Side-chain changes in a minibinder against a Tox-REase-5 domain-containing protein

A phenylalanine on a target loop stood out at one end of an otherwise mostly helical site. The target was a Tox-REase-5 domain-containing protein from Enterobacterales, possibly a single domain of it, and the binder was a 77-residue minibinder. All structures and binding outcomes were computed, and none was checked by experiment.

Target sequence: MPLPLAALAVPAMVQAAKFTAGVIATTIGVAAVHDTIKDSDKEEEAEKEAAVADSSKSCEECPAIPKVTPEEELFDGAEINLMYQARICSTAVREDTNSKNYIQEFAFRDPRLFNPKKKVKFDGWKPERCLFLEAKGRYDQFFDQDGEPLSWYSKIKDPILQGGRQQDAIDLCRKIPECYWHFMQPVSYRYYKKMLFPYSNIKVFHTP

Starting binder: MSKFFKKIPEEELEEFIEFAIKILSIAEILLILKFGSEELFFFLLKRRLFKDFSEEKRKEYMKQGKEFWKKLEKKSQ

Computed backbone of the complex, before any changes:
Amino acid sequence: MPLPLAALAVPAMVQAAKFTAGVIATTIGVAAVHDTIKDSDKEEEAEKEAAVADSSKSCEECPAIPKVTPEEELFDGAEINLMYQARICSTAVREDTNSKNYIQEFAFRDPRLFNPKKKVKFDGWKPERCLFLEAKGRYDQFFDQDGEPLSWYSKIKDPILQGGRQQDAIDLCRKIPECYWHFMQPVSYRYYKKMLFPYSNIKVFHTP
Amino acid sequence: MSKFFKKIPEEELEEFIEFAIKILSIAEILLILKFGSEELFFFLLKRRLFKDFSEEKRKEYMKQGKEFWKKLEKKSQ
């Protein structure tokens, strides 16, 4: 870590802690440049022997393939969210005799994962594209007219935690997989596009 | 900005950020500052320590992180 860069960043972050969201957005932009340089240095050192596969990703077998298995999951959310996830991910939905809904999802497993279950879940998986998918349906109801989370909504951070776990799985695959997060609604899309910025392999889309 | 961090004197905030930038990205630190959440801080901290640091450094930085957060909690009240 270069000392000159850290020395410049600390005063800026102190000011950001005392200022409005506008200053934070600008500081996040600077942070994205800093973090790209920092992560690139570490990954370049780790991948020197790889000789940098220079062809497109389509020429390289996806390293996540042997680590991903389909798993059926109980879905206890609203039907509109279930149907959105099924549509975005092209995954099967099943209703049991007790009117419980289940949807096919995907589990990535690796003993090097931090969490105790050594498992990370994704809503969708396209192995031929080395692409994971995540679908967020009706989420705008948790935001006010200014696009800020309602104060009583305690789960606003959960997608940030989820994204971190997903990025960790992708990191174990030499950062080759991508993960597309599709938001049905625009306010939550704009909010989480900013909040998921630390995760370099997560791309966020507004997909009605 | 979180009201938790708005109550922290600038000197203590600077010390916390100087510790945090050794381990976390600026984007991660800004998220912590925005939310003022112990859960988010330790999630991001543990994730980085597990990925980027030796077991000896993990223990050292985890201990320091707990001490810093307790100090911040005291100053935010």

Each variant was made from the template, meaning the best design so far.

Predicted affinity after R48K and F50K stood far below that of the starting template. In binder helix 3, Phe50 had rested against target Phe114, while Arg48 had no lasting partner. The variant could not be placed reliably, so neither change could be singled out.

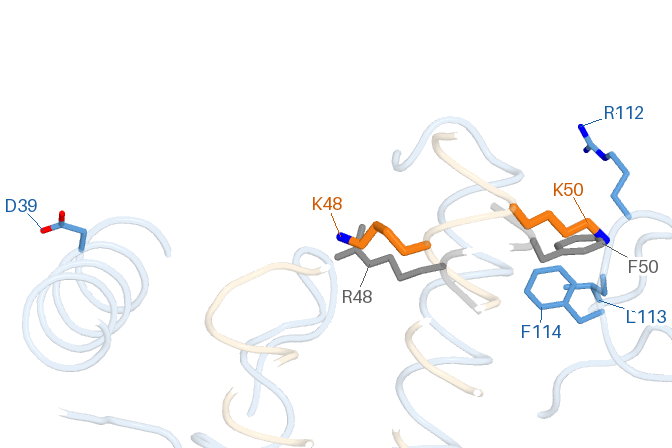
R48K and F50K near target Arg112, Leu113 and Phe114, with old side chains gray, new ones orange and target residues blue. Throughout, dashed lines are the polar contacts of just the one model drawn; the text follows the consensus of the predictions, so the two can differ.

Against the target, I8V with E14Y made for an essentially unchanged binder in the model. Binder Tyr14, in helix 1, kept the glutamate's contact with target Val14 and added Val10 and Pro11, while the binder's loop residue Val8 grazed target Lys18. The wider contact brought no evident gain, and the template stayed.

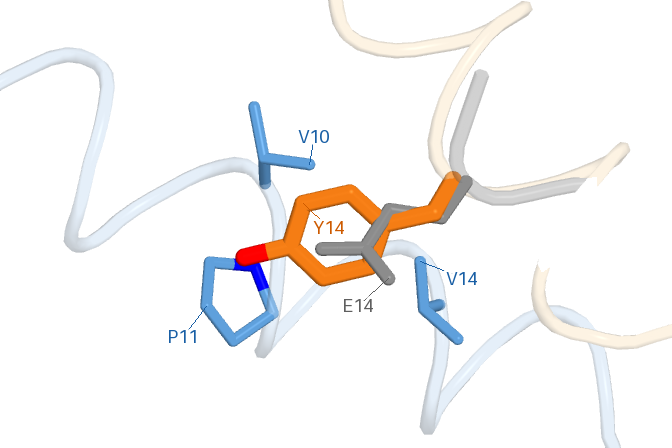
E14Y with target Val10, Pro11 and Val14.

According to the structural model, F43L greatly decreased binding, and it was dropped. In binder helix 3, Phe43 had covered target Leu161, Gly164 and Arg165, whereas the smaller leucine reached only Gly164. Binder Arg47 also lost its hold on target Gly164 and its packing against Asp168, so the cost may have extended beyond the changed residue.

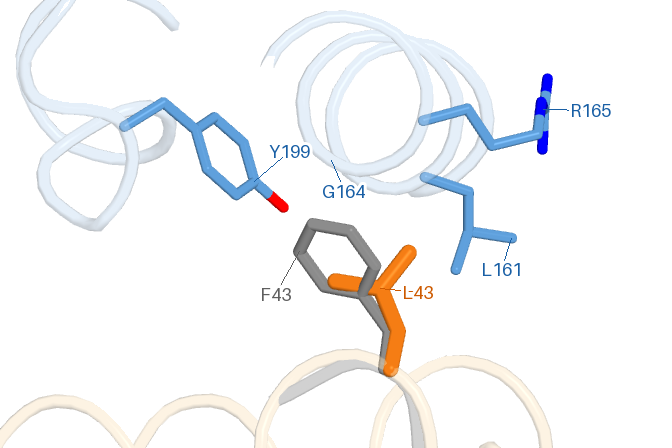
F43L with target Leu161, Gly164 and Arg165, the old binder overlaid on the new pose.

M1L with R47G probably impaired binding severely, going by the prediction, and was discarded. Binder Met1 had touched target Ala17 and Ile24. Binder Arg47, in helix 3, had formed a salt bridge with target Asp168 and a hydrogen bond to the Gly164 backbone. Glycine has no side chain to replace these, a plausible cause, but the changes came together and no dependable pose emerged.

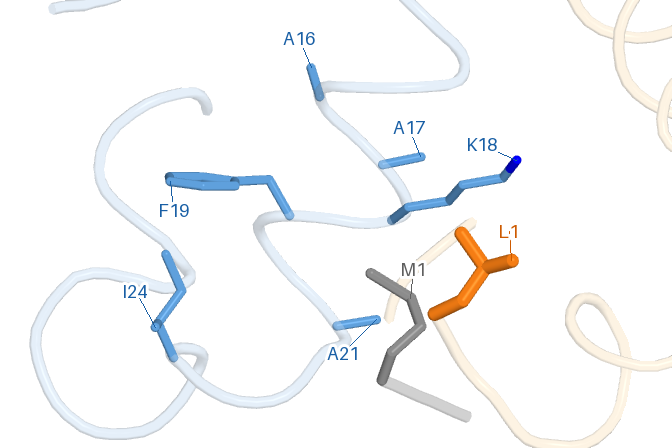
M1L near target Ala17, Lys18 and Ile24.

Applied to the template, I17T with L40W strongly disfavored predicted binding and was not kept. Binder Ile17, in helix 1, had lain against target Val10, Met13 and Val14, and binder Leu40, in helix 3, had skimmed target Lys157, Ile160 and Leu161. Either threonine's polarity or tryptophan's bulk could explain why the model found no convincing placement.

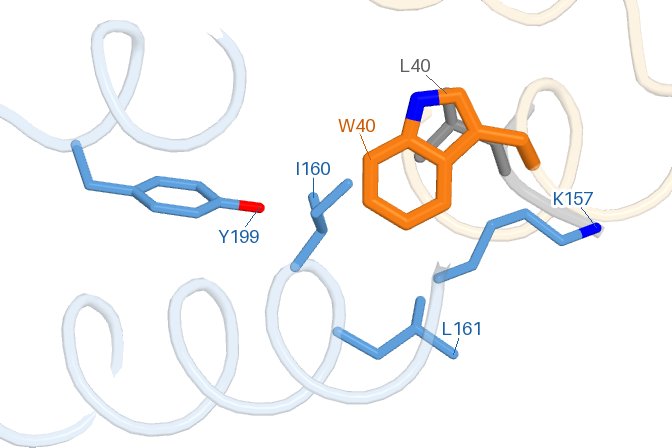
L40W near target Lys157, Ile160 and Leu161.

Bottom line on I21L with F50R: improved predicted binding, and a new template. Binder Arg50 preserved the contact with target Phe114, reached Leu172, hydrogen-bonded to the Arg112 backbone and formed a salt bridge with Asp168. Binder Leu21, in helix 1, only brushed target Ala6, where isoleucine had packed. Arginine's long stem and charged tip suited this mixed patch and seemed the likelier contributor, though it was not tested alone.

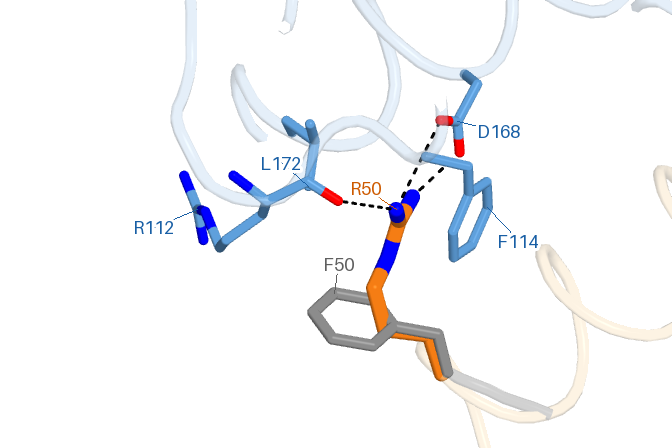
F50R with target Arg112, Phe114, Asp168 and Leu172, the old binder overlaid on the new pose.

Computed affinity after L44N stood above that of the template, and the change was carried forward. In binder helix 3, leucine had hardly reached target Tyr199, whereas asparagine hydrogen-bonded to it. Farther away, binder Phe5 and Lys6 gained backbone hydrogen bonds to target Lys18, which may also have helped.

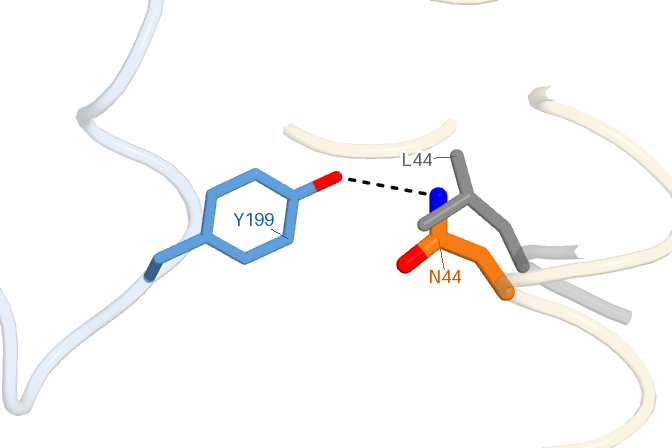
L44N with target Tyr199.

L24Q made for a worse binder in the prediction and was set aside. Binder Leu24, in the loop before helix 2, had made a backbone hydrogen bond to target Lys38, but glutamine held no stable contact. The backbone bonds from binder Phe5 and Lys6 to target Lys18 also disappeared, suggesting a wider rearrangement.

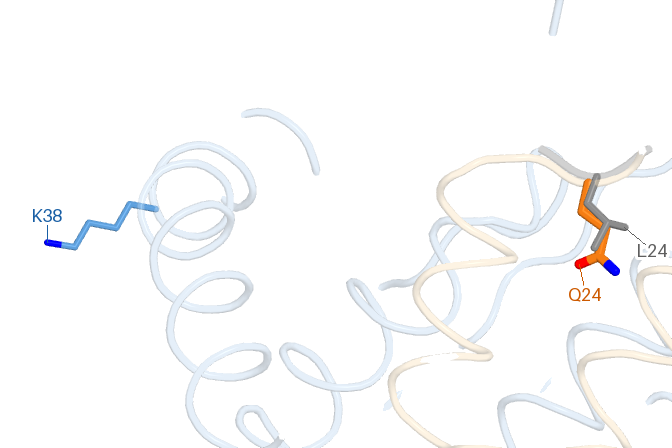
L24Q with target Lys38.

In the structural model, K46R left binding about the same, and the template stood. Lysine and arginine both leaned on target Phe114 from binder helix 3, as might be expected of similarly long, positive side chains.

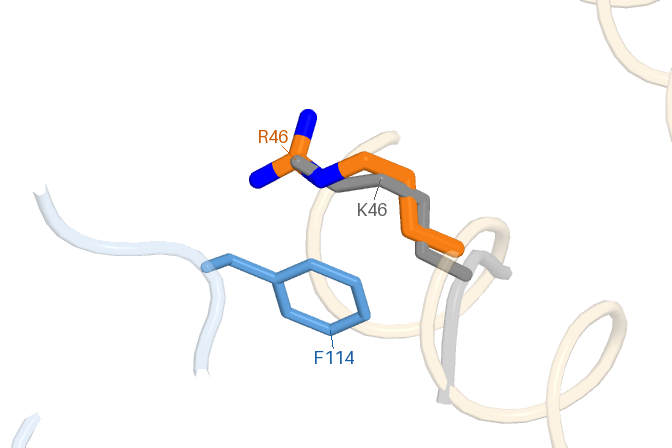
K46R with target Phe114.

L30Y with N44M probably impaired binding, as modelled, and neither was kept. In binder helix 2, Leu30 had contacted target Met13 and Thr27, while tyrosine met Ala25 instead. Binder Met44 lay against target Tyr199 without asparagine's hydrogen bond. Either loss could have mattered.

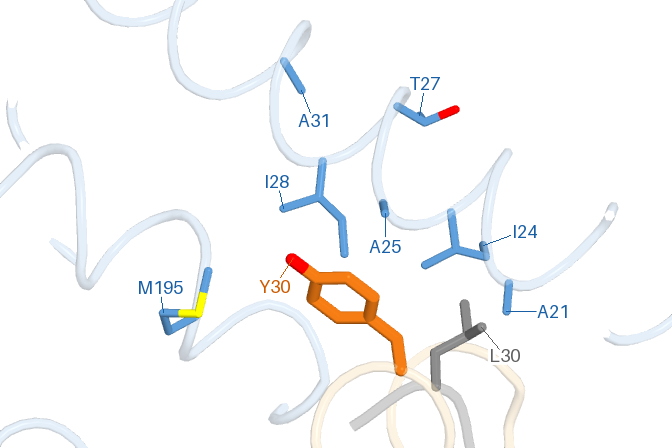
L30Y near target Ala25, Thr27 and Ile28.

Applied together, F43L and K46R favored predicted binding and gave the next template. Binder Leu43 kept target Gly164 and Arg165, trading the ring's contacts with Phe114 and Asp168 for Leu161. Binder Arg46 stayed on target Phe114, and binder Arg47 gained packing against target Gln167 and Asp171. K46R alone had been neutral and F43L had badly hurt the starting design, so leucine's value apparently depended on its neighbors, perhaps binder Asn44, Arg46 or Arg50.

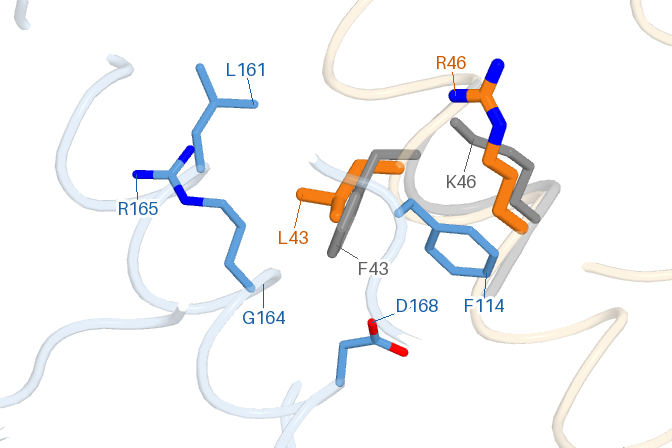
F43L and K46R with target Phe114, Leu161, Gly164, Arg165 and Asp168.

The bottom line on S37K with L40I was little change in predicted binding, so the template remained. The binder's loop residue 37 still touched target Lys157, and binder Ile40 met target Leu161 as leucine had.

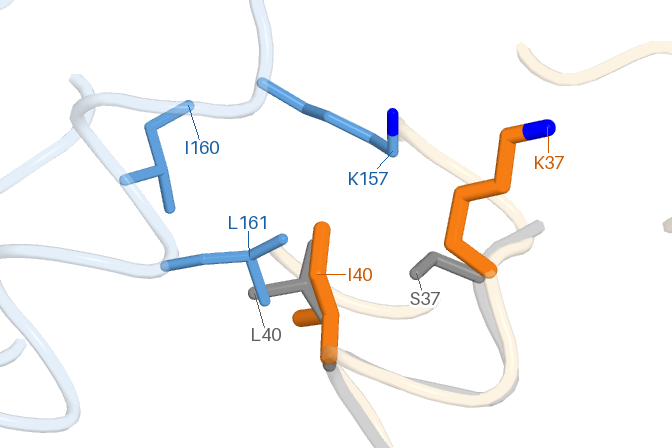
S37K and L40I with target Lys157, Ile160 and Leu161.

Expected affinity after L13D and L31S fell far below that of the template, and both were rejected. Binder Leu13, in helix 1, had nestled against target Val14, Ala17 and Lys18, and binder Leu31, in helix 2, against target Ile160, Met195 and Pro198. Their replacements made only glancing contact, and the pose shifted. Short polar side chains presumably suited these largely nonpolar patches poorly, though their separate costs were unknown.

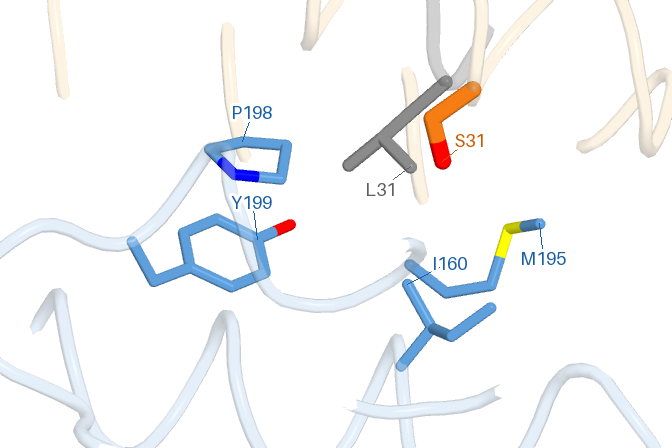
L31S with target Ile160, Met195 and Pro198.

R50K made for a practically unchanged binder in the model, and arginine was retained. Binder Lys50 reproduced its contacts with target Arg112, Phe114, Asp168 and Leu172. The earlier failure of R48K with F50K may therefore have come from R48K or from the different surrounding sequence.

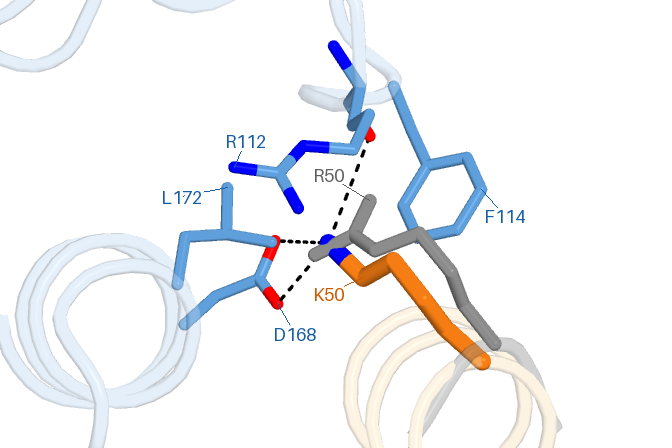
R50K with target Arg112, Phe114, Asp168 and Leu172.

According to the model, K6Q with E14Y left binding largely unaffected, and the pair was not adopted. Binder Gln6 kept the loop's backbone hydrogen bond to target Lys18 and also rested against it. Binder Tyr14 spanned target Val10 and Val14, where glutamate had met only Val10, again without evident benefit.

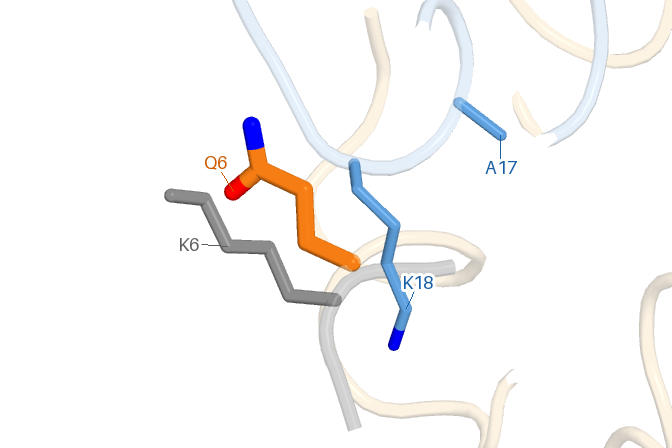
K6Q with target Ala17 and Lys18.

K6Q with I8Q probably made no real difference to predicted binding, and the template held. Both binder loop positions lost their backbone hydrogen bonds to target Lys18, which suggested that these bonds contributed little.

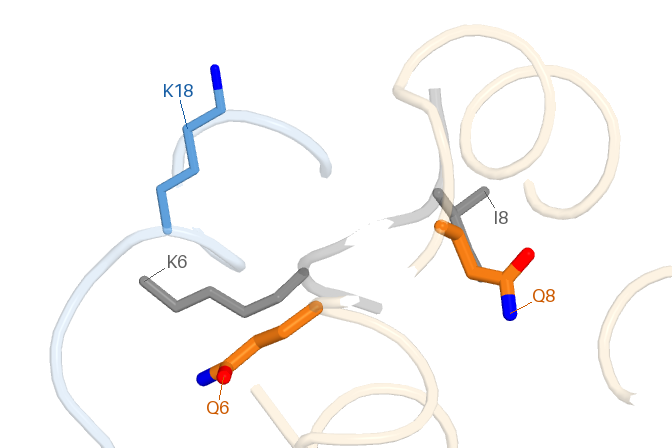
K6Q and I8Q with target Lys18.

On the template, L31F with R50W heavily disfavored computed binding and was dropped. Binder Leu31 had fitted among target Ile160, Met195 and Pro198, where a ring may have been too bulky. Tryptophan at binder position 50 could not replace arginine's salt bridge to target Asp168. With no trustworthy pose, both explanations remained tentative.

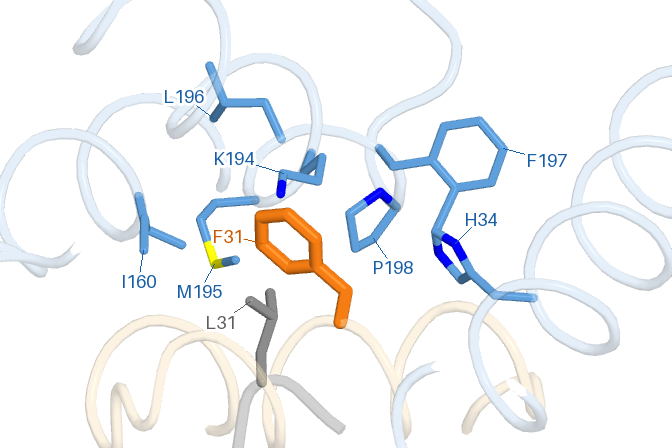
L31F near target Ile160, Met195 and Pro198, the variant overlaid on the earlier design's pose.

The best design carried I21L, F43L, L44N, K46R and F50R. It was predicted to bind far better than the start, with a confidently modelled interface.

Final binder: MSKFFKKIPEEELEEFIEFALKILSIAEILLILKFGSEELFFLNLRRRLRKDFSEEKRKEYMKQGKEFWKKLEKKSQ

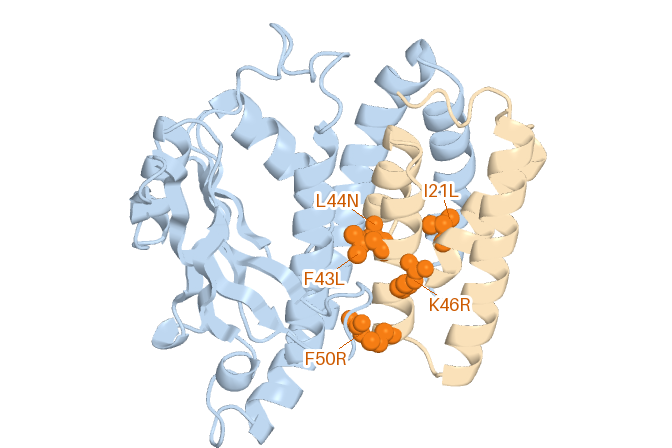
The whole final complex, with the target pale blue, the binder pale orange and side chains that differ from the start as orange spheres.

Overall, the predictions favored nonpolar side chains along binder helices 1 and 2: Leu13 and Ile17 against the target stretch from Val10 to Lys18, Leu30 against target Met13, and Leu31 among target Ile160, Met195 and Pro198. The evidence for these came from paired changes. In binder helix 3, they favored a hydrogen-bonding asparagine at 44 for target Tyr199, arginine or lysine at 46 beside target Phe114, Arg47 near target Asp168 and Asp171, and a long positive side chain at 50 spanning target Phe114 and Asp168. Leucine at binder position 43 was favored only alongside the other changes.

The predictions argued against glutamine in place of binder Leu24. They also disfavored variants that put short polar residues on the nonpolar face, removed the side chain of binder Arg47, or introduced larger aromatic groups at binder positions 30, 31, 40 or 50.